An arginine on a loop is the most distinctive feature of this site: a long, positively charged side chain with a histidine just before it and a threonine and a phenylalanine just after. Close by runs a strand edge lined with valines and a leucine, flanked by a lysine and a second arginine. A binder here has to satisfy charge and grease side by side.

The target is the bacterial 50S ribosomal protein L24, a component of the large ribosomal subunit; the sequence used may be only one domain of it. All structures and binding outcomes described here are computed predictions; none has been measured.

Target sequence: MPPQVAKDVVSYCSSCKRDVLHTIVAMKEDRIVRVLCRSCKKEHAFRHTPEKKSAVRKSPAATTKERKRGEATAEDWRAEMYNSKHLSGKPYALDGLFEAGDKVVHRTFGTGIVKELISSDKMSVLFETGTKVLVRGISRK

Starting binder sequence: MSMKEFLKFAKNASEKEVDKKFDDMYKRAKKEIKEIKKSKDKKDAKRRAKLILKVLAKFLDKASPKYDSKLQKAMNEVVDLMDELD

Predicted complex (target, then binder):
Amino acid sequence: MPPQVAKDVVSYCSSCKRDVLHTIVAMKEDRIVRVLCRSCKKEHAFRHTPEKKSAVRKSPAATTKERKRGEATAEDWRAEMYNSKHLSGKPYALDGLFEAGDKVVHRTFGTGIVKELISSDKMSVLFETGTKVLVRGISRK
Amino acid sequence: MSMKEFLKFAKNASEKEVDKKFDDMYKRAKKEIKEIKKSKDKKDAKRRAKLILKVLAKFLDKASPKYDSKLQKAMNEVVDLMDELD
Repeated sequence: MPPQVAKDVVSYCSSCKRDVLHTIVAMKEDRIVRVLCRSCKKEHAFRHTPEKKSAVRKSPAATTKERKRGEATAEDWRAEMYNSKHLSGKPYALDGLFEAGDKVVHRTFGTGIVKELISSDKMSVLFETGTKVLVRGISRK
Repeated sequence: MSMKEFLKFAKNASEKEVDKKFDDMYKRAKKEIKEIKKSKDKKDAKRRAKLILKVLAKFLDKASPKYDSKLQKAMNEVVDLMDELD
């Protein structure tokens, strides 16, 4: 079932600092814009679970040594799967057209959600086992 | 085997045949990437990098799924190299 006003959606709530159930209060062109947190009752913009970005150029020793990254990733992934349960997903292909928010089906990594288009040739995709960088937009000719 | 020979091989090969050649192909591709990084001829380097990408893509199509992680990593490396050559 596609998302609609008054329906439930899992969203990140910055006040609760976790993914919780929200009621959709506003949409624009089939995109969820605003949600009402059913836990803290605050209304705020719809948010996907924030990705924890490490600085690519270096590994700061102090930032995150939390070994729970796997569980947080799986929790984030489950939230995205709940929000996209109405989508069947696109099979991954090197020459495929992908946008952020697309559901991707990969034969090895499973089902994931495109989080970011890094470049014309790369994208980050959140899978249950973690975020992976996949090549995209490669002409097969 | 060269990258060109791996490409020709993979076009008609079964999954089983491709899997048998995977380690050799992967080792050769990594070596070729290193040699391309040393090259001063950008036009030739770009051509060689595109060939590697074609081989990796064909192996991705035909090899068993257990090699997908290695293939994705190698393809990421090749596209980075091609971007640097532009």

The binder is a small bundle of helices, and helices 3 and 4 face the target. At the start, binder Asp68 pairs with the distinctive arginine, target Arg107, and also reaches His106 and Thr108. Binder Pro65 rests on Arg107 too. Along helix 4, Gln72, Met75 and Asn76 follow the strand from Val133 to Val135, and Asp80 forms a salt bridge with target Lys122. On helix 3, Leu53 meets Ile138, Leu60 meets Leu94, and Asp61 pairs with Arg140. Each trial below changes the running best, which at first is this starting design.

Trial 1: what does K34R do? Lys34 sits on helix 2 and has no steady contact with the target. The substitution keeps the positive charge and changes the shape of the group that carries it.

Prediction: the variant is level with the running best, which stays as it was. Arg34 has no steady target contact either, so there is probably little here for binding to feel.

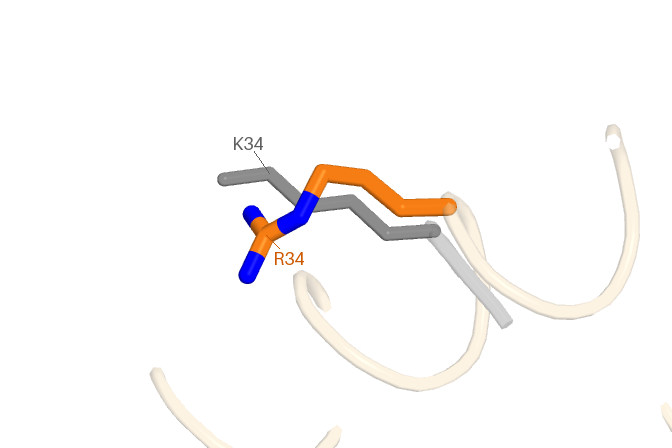
K34R in close-up, with the old side chain gray and the new one orange; the target is colored blue, but none of its residues is close enough to be drawn. Dashes in these pictures mark polar contacts in a single prediction; the text goes by what most predictions agree on, which may be fewer bonds.

Trial 2: can a longer side chain at position 57 find more of the target? Ala57, on helix 3, only grazes target Leu94 and Arg140. The substitution is A57M.

Prediction: no real change, and the running best is kept. Met57 does lie against Leu94, Ile138 and Arg140, but the backbone hydrogen bond from binder Ala63 to Arg107 disappears. One may offset the other, though the contacts can't prove it.

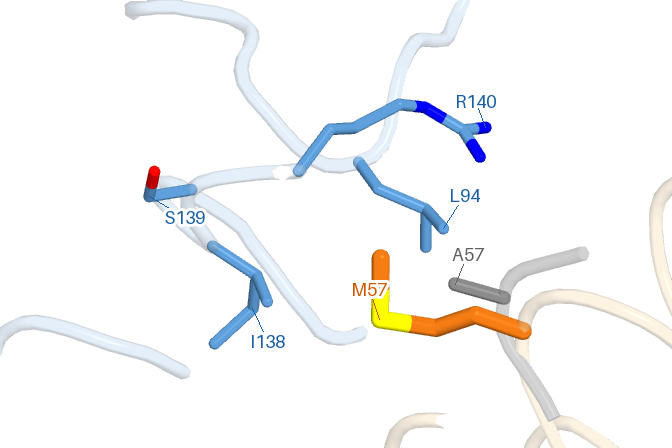
A57M beside target residues Leu94, Ile138, Ser139 and Arg140.

Trial 3: what follows from reversing a charge near target Arg140? Lys58, on helix 3, makes no steady contact with the target. K58E puts a negative side chain in its place.

Prediction: the variant ranks about the same, so it is not carried forward. Glu58 forms a salt bridge with Arg140, and Ala57 now touches that arginine as well. Since Asp61 already pairs with Arg140 in the running best, a second acid may simply add little.

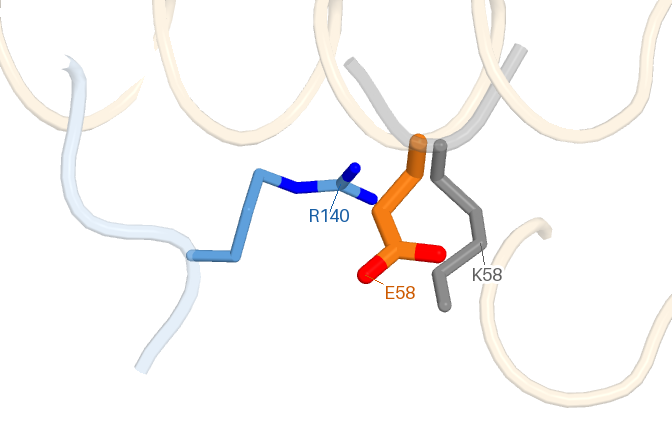
K58E beside target residue Arg140.

Trial 4: should position 76 be polar or greasy? Asn76, in the middle of helix 4, lies against target Lys122 and Val133, and its side chain hydrogen-bonds to the backbone of Val133. N76L gives up that hydrogen bond for a hydrophobic side chain.

Prediction: N76L is a better predicted binder and becomes the new running best. Leu76 covers Lys122, Val133 and also Val135, while Ser69 loses some of its contact with Phe109. The likely reason is that a greasy side chain suits the two valines better than a polar one.

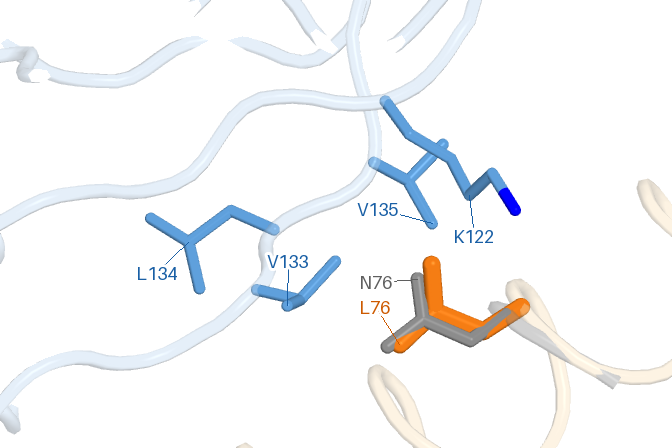
N76L beside target residues Lys122, Val133, Leu134 and Val135.

Trial 5: is there room for an aromatic ring next to target Phe109? Ser69, near the start of helix 4, has only a light contact with that phenylalanine. S69Y replaces a very small side chain with a large one.

Prediction: S69Y is expected to hurt badly, and the running best stands. The model finds no placement of the variant that it trusts, so there are no new contacts to read. Tyrosine's bulk is a plausible cause, since the serine it replaces is so much smaller.

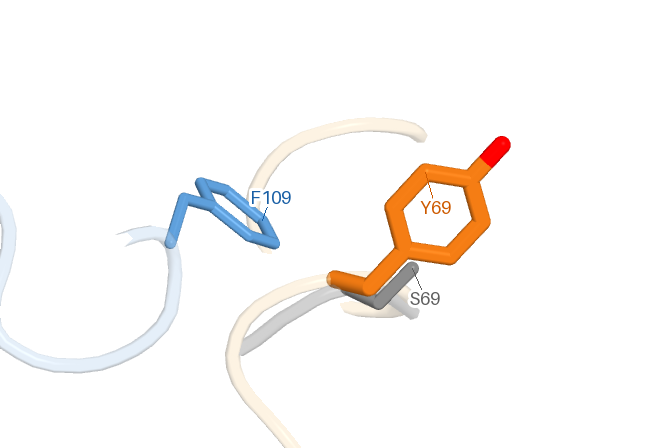
S69Y laid onto the earlier design's pose, beside target residue Phe109.

Trial 6: could an acid at position 76 make use of target Lys122? Leu76 now covers Lys122, Val133 and Val135. L76E offers the lysine an opposite charge but sets that charge beside the valines.

Prediction: the variant falls far behind, and Leu76 is retained. No dependable pose emerges, so whether Glu76 would ever reach the lysine is unknown. A charged group is probably a poor match for the two valines.

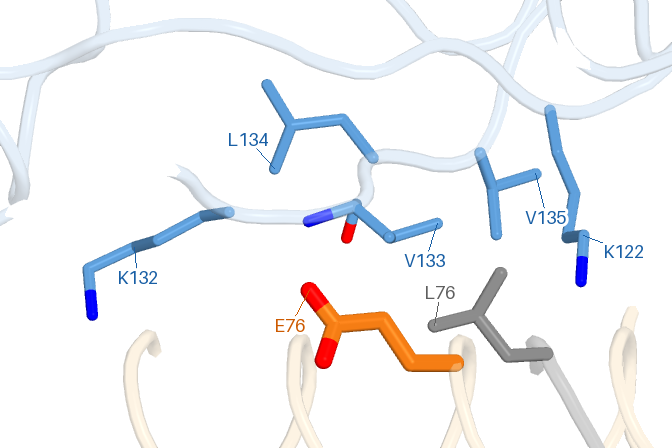
L76E beside target residues Lys122, Lys132, Val133, Leu134 and Val135.

Trial 7: how much does the negative charge facing Arg107 matter? Asp68, on helix 4, forms a salt bridge with target Arg107, hydrogen-bonds to Thr108 and lies against both His106 and Thr108. D68S keeps a small polar group and removes the charge.

Prediction: D68S is a poorer predicted binder, and Asp68 stays. Ser68 still touches and hydrogen-bonds to Thr108, but the salt bridge and the contact with His106 are gone. Other contacts shift as well: Leu60 lets go of Leu94, while Lys54 gains a hydrogen bond to the backbone of Arg140. The lost charge pairing is the most likely reason for the drop.

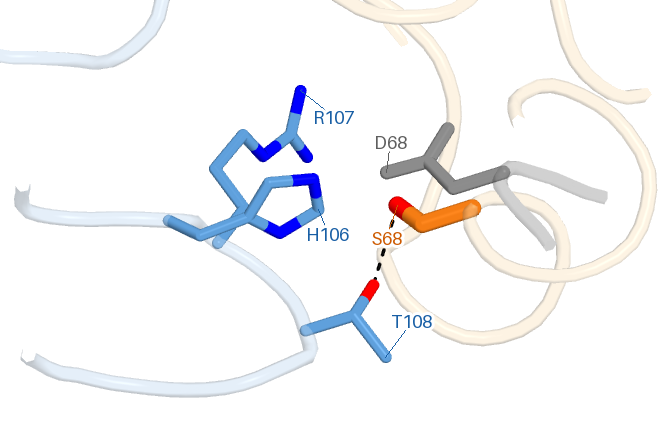
D68S beside target residues His106, Arg107 and Thr108.

Trial 8: if position 76 takes a greasy side chain, would a larger one cover more? Leu76 lies against Lys122, Val133 and Val135. L76F keeps the hydrophobic character and adds an aromatic ring.

Prediction: L76F is predicted to destabilize the complex strongly, so it is dropped. The model reaches no confident arrangement for it. Because phenylalanine is hydrophobic too, the trouble is more likely its size or shape than its polarity.

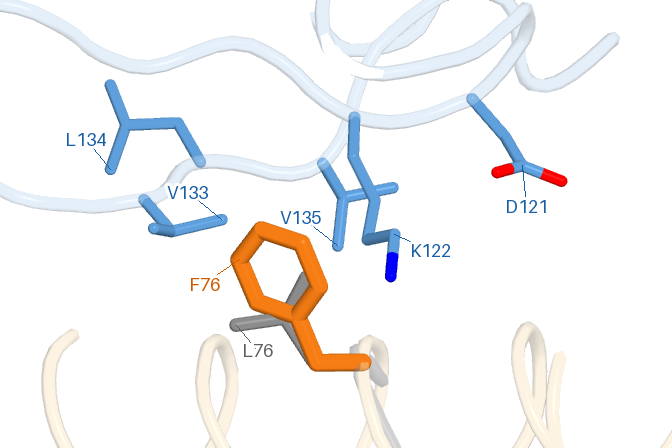
L76F laid onto the earlier design's pose, beside target residues Asp121, Lys122, Val133, Leu134 and Val135.

Trial 9: what happens when three contact positions change together, as L53D + A57L + S69A? Leu53 lies against target Ile138, Ala57 grazes Leu94 and Arg140, and Ser69 lightly meets Phe109. The first substitution brings in a charge, the second a larger greasy group, and the third removes a hydroxyl.

Prediction: the triple variant comes out far behind, and none of it is kept. With no pose to rely on, the contacts can't say which change is to blame. An acid facing isoleucine is a reasonable suspect, but no trial tests L53D alone.

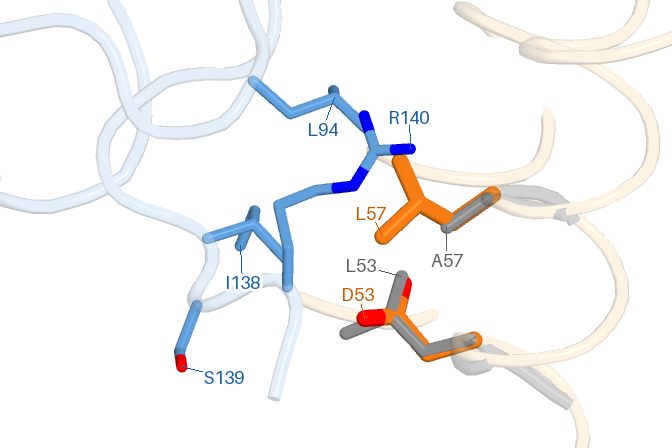
A57L and L53D laid onto the earlier design's pose, beside target residues Leu94, Ile138, Ser139 and Arg140.

Trial 10: how does the interface take D61E + P65R + M75I? Asp61 pairs with target Arg140, Pro65 rests on Arg107, and Met75 lies against Leu94 and Val135. The set lengthens an acid, introduces a positive charge and swaps one hydrophobic side chain for a branched one.

Prediction: this combination is a far poorer predicted binder, and the running best is unchanged. Again no trustworthy pose results. Placing Arg65 near target Arg107 would set like charges close together, which may contribute, but the three effects can't be separated.

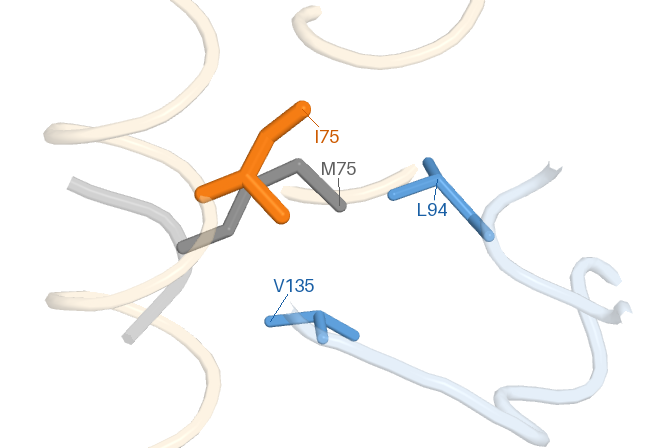
M75I beside target residues Leu94 and Val135.

Trial 11: what can a tyrosine do at position 60? Leu60, on helix 3, lies against target Leu94. L60Y offers an aromatic ring along with a hydroxyl.

Prediction: L60Y is predicted to stabilize the complex and becomes the running best. Tyr60 touches Tyr92, Leu94 and Arg107, hydrogen-bonds to His106, and makes a backbone hydrogen bond to Arg107, while Ala63 loses its own. Tyrosine probably suits this mixed patch because it is both aromatic and polar.

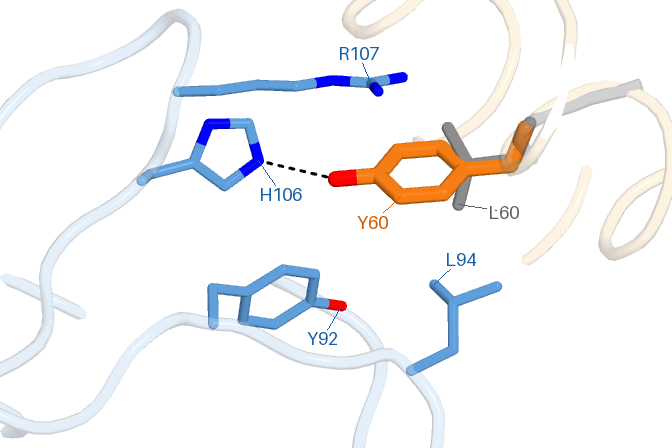
L60Y beside target residues Tyr92, Leu94, His106 and Arg107.

Trial 12: would a bigger aromatic serve as well, in the set K54R + Y60W + A63L? Lys54 only grazes target Lys141, Tyr60 has the contacts just described, and Ala63, in the loop between helices 3 and 4, lightly touches Arg107.

Prediction: the set is expected to hurt a great deal, so Tyr60 and its neighbors remain. Trp60 keeps Tyr92 and Leu94 but loses His106 and Arg107; Leu63 forms a backbone hydrogen bond to Arg107, and Arg54 finds nothing steady. The missing hydroxyl at position 60 may matter, though the three changes came together.

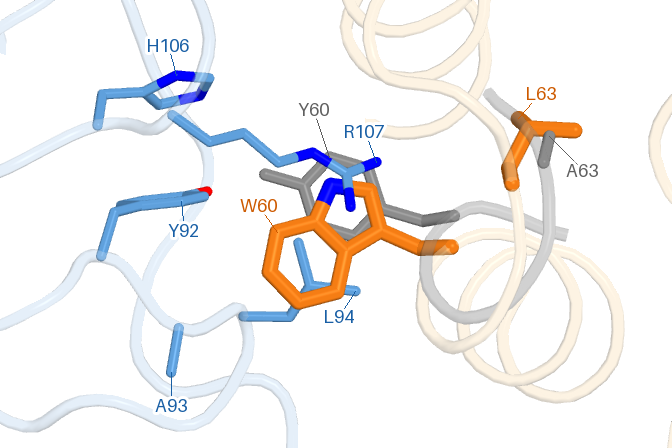
Y60W and A63L beside target residues Tyr92, Ala93, Leu94, His106 and Arg107.

Trial 13: does A57M behave differently now that leucine is at 76 and tyrosine at 60? Ala57 still only grazes Leu94 and Arg140.

Prediction: it again comes out level, and alanine stays for now. Met57 makes the same contacts as before, with Leu94, Ile138 and Arg140. This time no other contact is seen to be lost, so the contacts don't explain why the extra coverage goes unrewarded.

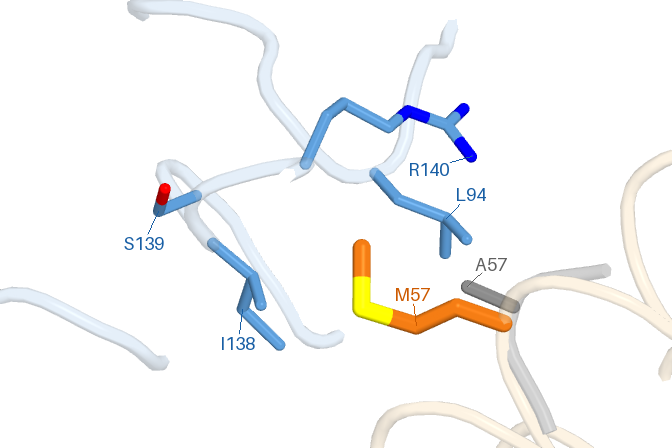
A57M in the newer background, beside target residues Leu94, Ile138, Ser139 and Arg140.

Trial 14: what if that methionine comes with two changes on helix 4, as A57M + Q72N + V79L? Gln72 hydrogen-bonds to target Tyr92 and to the backbone of Val135, and lies against Leu134. Val79 meets Asp121 and Lys122.

Prediction: the triple variant comes out ahead and is the new running best. Met57 covers Leu94, Ile138 and Arg140. Asn72 hydrogen-bonds to the backbone of both Val133 and Val135, and Leu79 reaches Asp121, Val135 and Ile138. Asp83 gains a salt bridge with Lys122, while Met75 gives up Val135. Since A57M alone was level, the gain probably needs Q72N, V79L or the combination; which one is open.

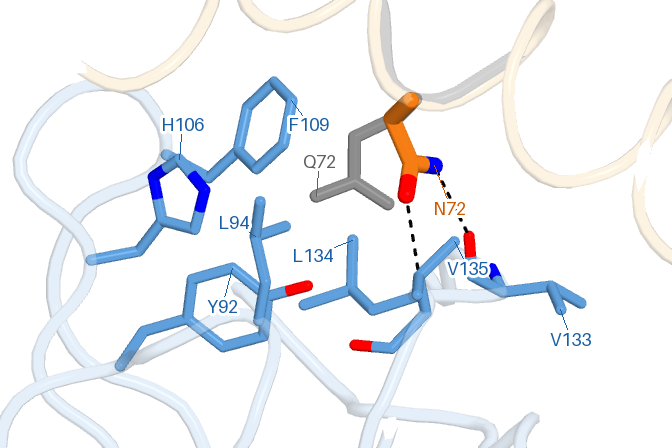
Q72N beside target residues Tyr92, Leu94, His106, Phe109, Val133, Leu134 and Val135.

Trial 15: does K4R matter? Lys4 is on helix 1, with no steady contact to the target, and the substitution preserves its charge.

Prediction: the two designs are about equal, and Lys4 is kept. Arg4 makes no steady contact either, which fits a position away from the interface.

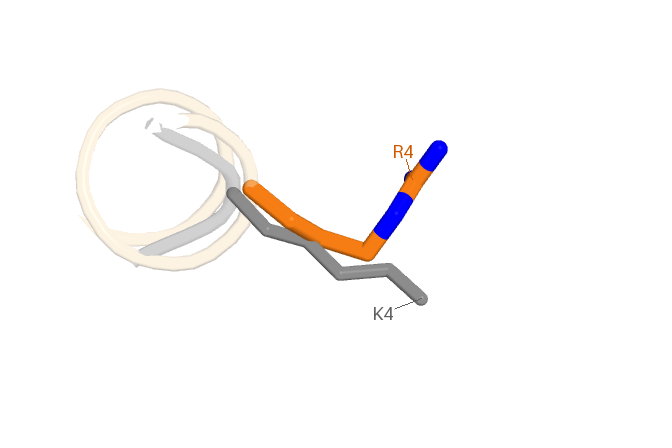
K4R, with no target residue close enough to be drawn.

Trial 16: can three positions without target contacts change at once, as K38G + K50R + L81A? They lie on helices 2, 3 and 4 in turn.

Prediction: the ranking hardly moves, and the running best is left alone. None of the new side chains gains a steady target contact, so a neutral result is unsurprising. It says nothing certain about how well the binder itself would fold.

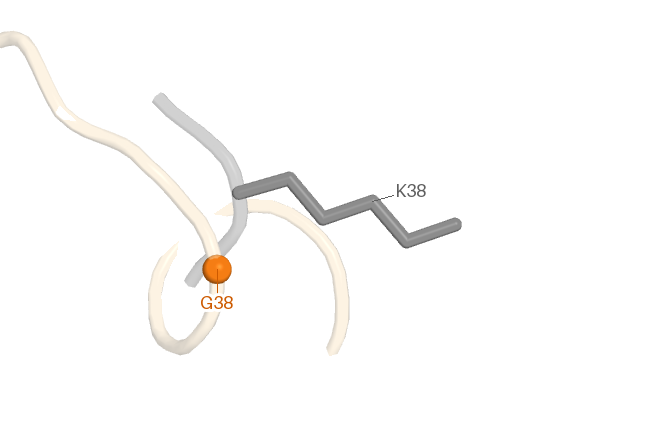
K38G, with no target residue close enough to be drawn.

Trial 17: does the length of the acid facing Lys122 matter? Asp80, on helix 4, forms a salt bridge with that target lysine. D80E keeps the charge on a longer side chain.

Prediction: D80E neither helps nor hurts noticeably, and Asp80 remains. Glu80 only grazes Lys122. Asp83 also pairs with this lysine in the running best, which may soften the loss.

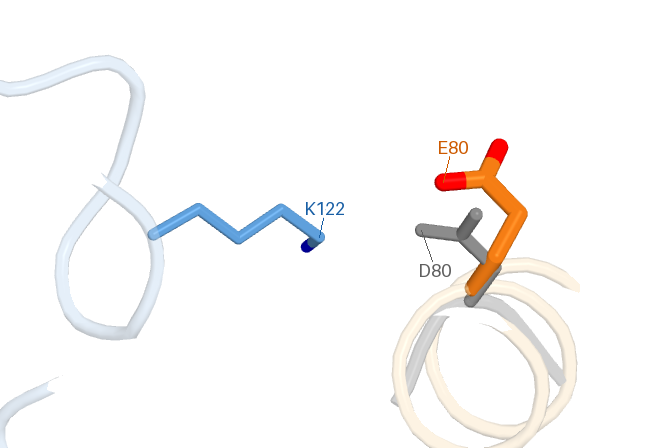
D80E beside target residue Lys122.

Trial 18: can an aromatic ring stand in for the acid at position 61? Asp61, on helix 3, forms a salt bridge with target Arg140. D61Y trades that charge for a large, partly polar side chain.

Prediction: the variant holds even with the running best, which keeps Asp61. Tyr61 lies against Leu94 and Arg140, so new contact area may make up for the lost salt bridge.

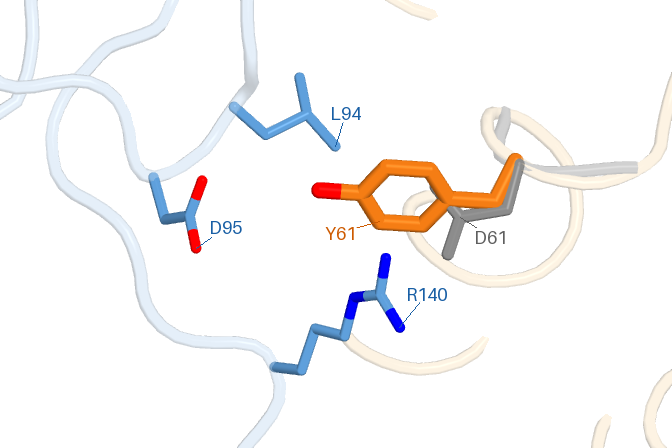
D61Y beside target residues Leu94, Asp95 and Arg140.

The overall best is therefore the design that came out of trial 14, carrying N76L, L60Y, A57M, Q72N and V79L. It is a far better predicted binder than the starting design, and its modelled interface is confident.

Final binder sequence: MSMKEFLKFAKNASEKEVDKKFDDMYKRAKKEIKEIKKSKDKKDAKRRAKLILKVLMKFYDKASPKYDSKLNKAMLEVLDLMDELD

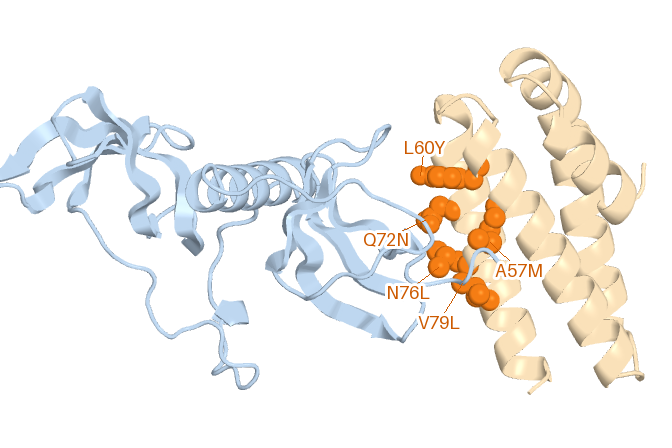
The whole final complex, with the target pale blue, the binder pale orange and the side chains that differ from the start shown as orange spheres.

What, then, does this target want from a binder? The predictions favor a greasy side chain of moderate size at position 76, against Val133 and Val135: leucine ranks above asparagine, and both glutamate and phenylalanine fall far behind. At position 60 they favor tyrosine over leucine, beside Tyr92 and Leu94 and close to Arg107. Tryptophan there did badly, but only in company with other changes.

Arg107 calls for a negative charge, and Asp68 supplies it; serine in its place is predicted to weaken binding. Position 69, by Phe109, is best kept small, since tyrosine is strongly disfavored. Alanine there remains unjudged, having been tried only within a failing set.

Asn72 and Leu79 belong to the best design, with hydrogen bonds to the strand backbone and greasy contact at Val135 and Ile138, but their separate worth is unknown. Met57 adds contacts without a predicted gain of its own. Acids near Arg140 and Lys122 make sensible partners, yet the predictions tolerate tyrosine at 61 and glutamate at 80, and an extra acid at 58 brings no benefit. Leu53, Pro65 and Met75 also line the interface; the sets that changed them fared badly, which is a reason for caution rather than proof. Swaps at positions that never touch the target made no visible difference, so the predictions favor spending changes where helices 3 and 4 meet it.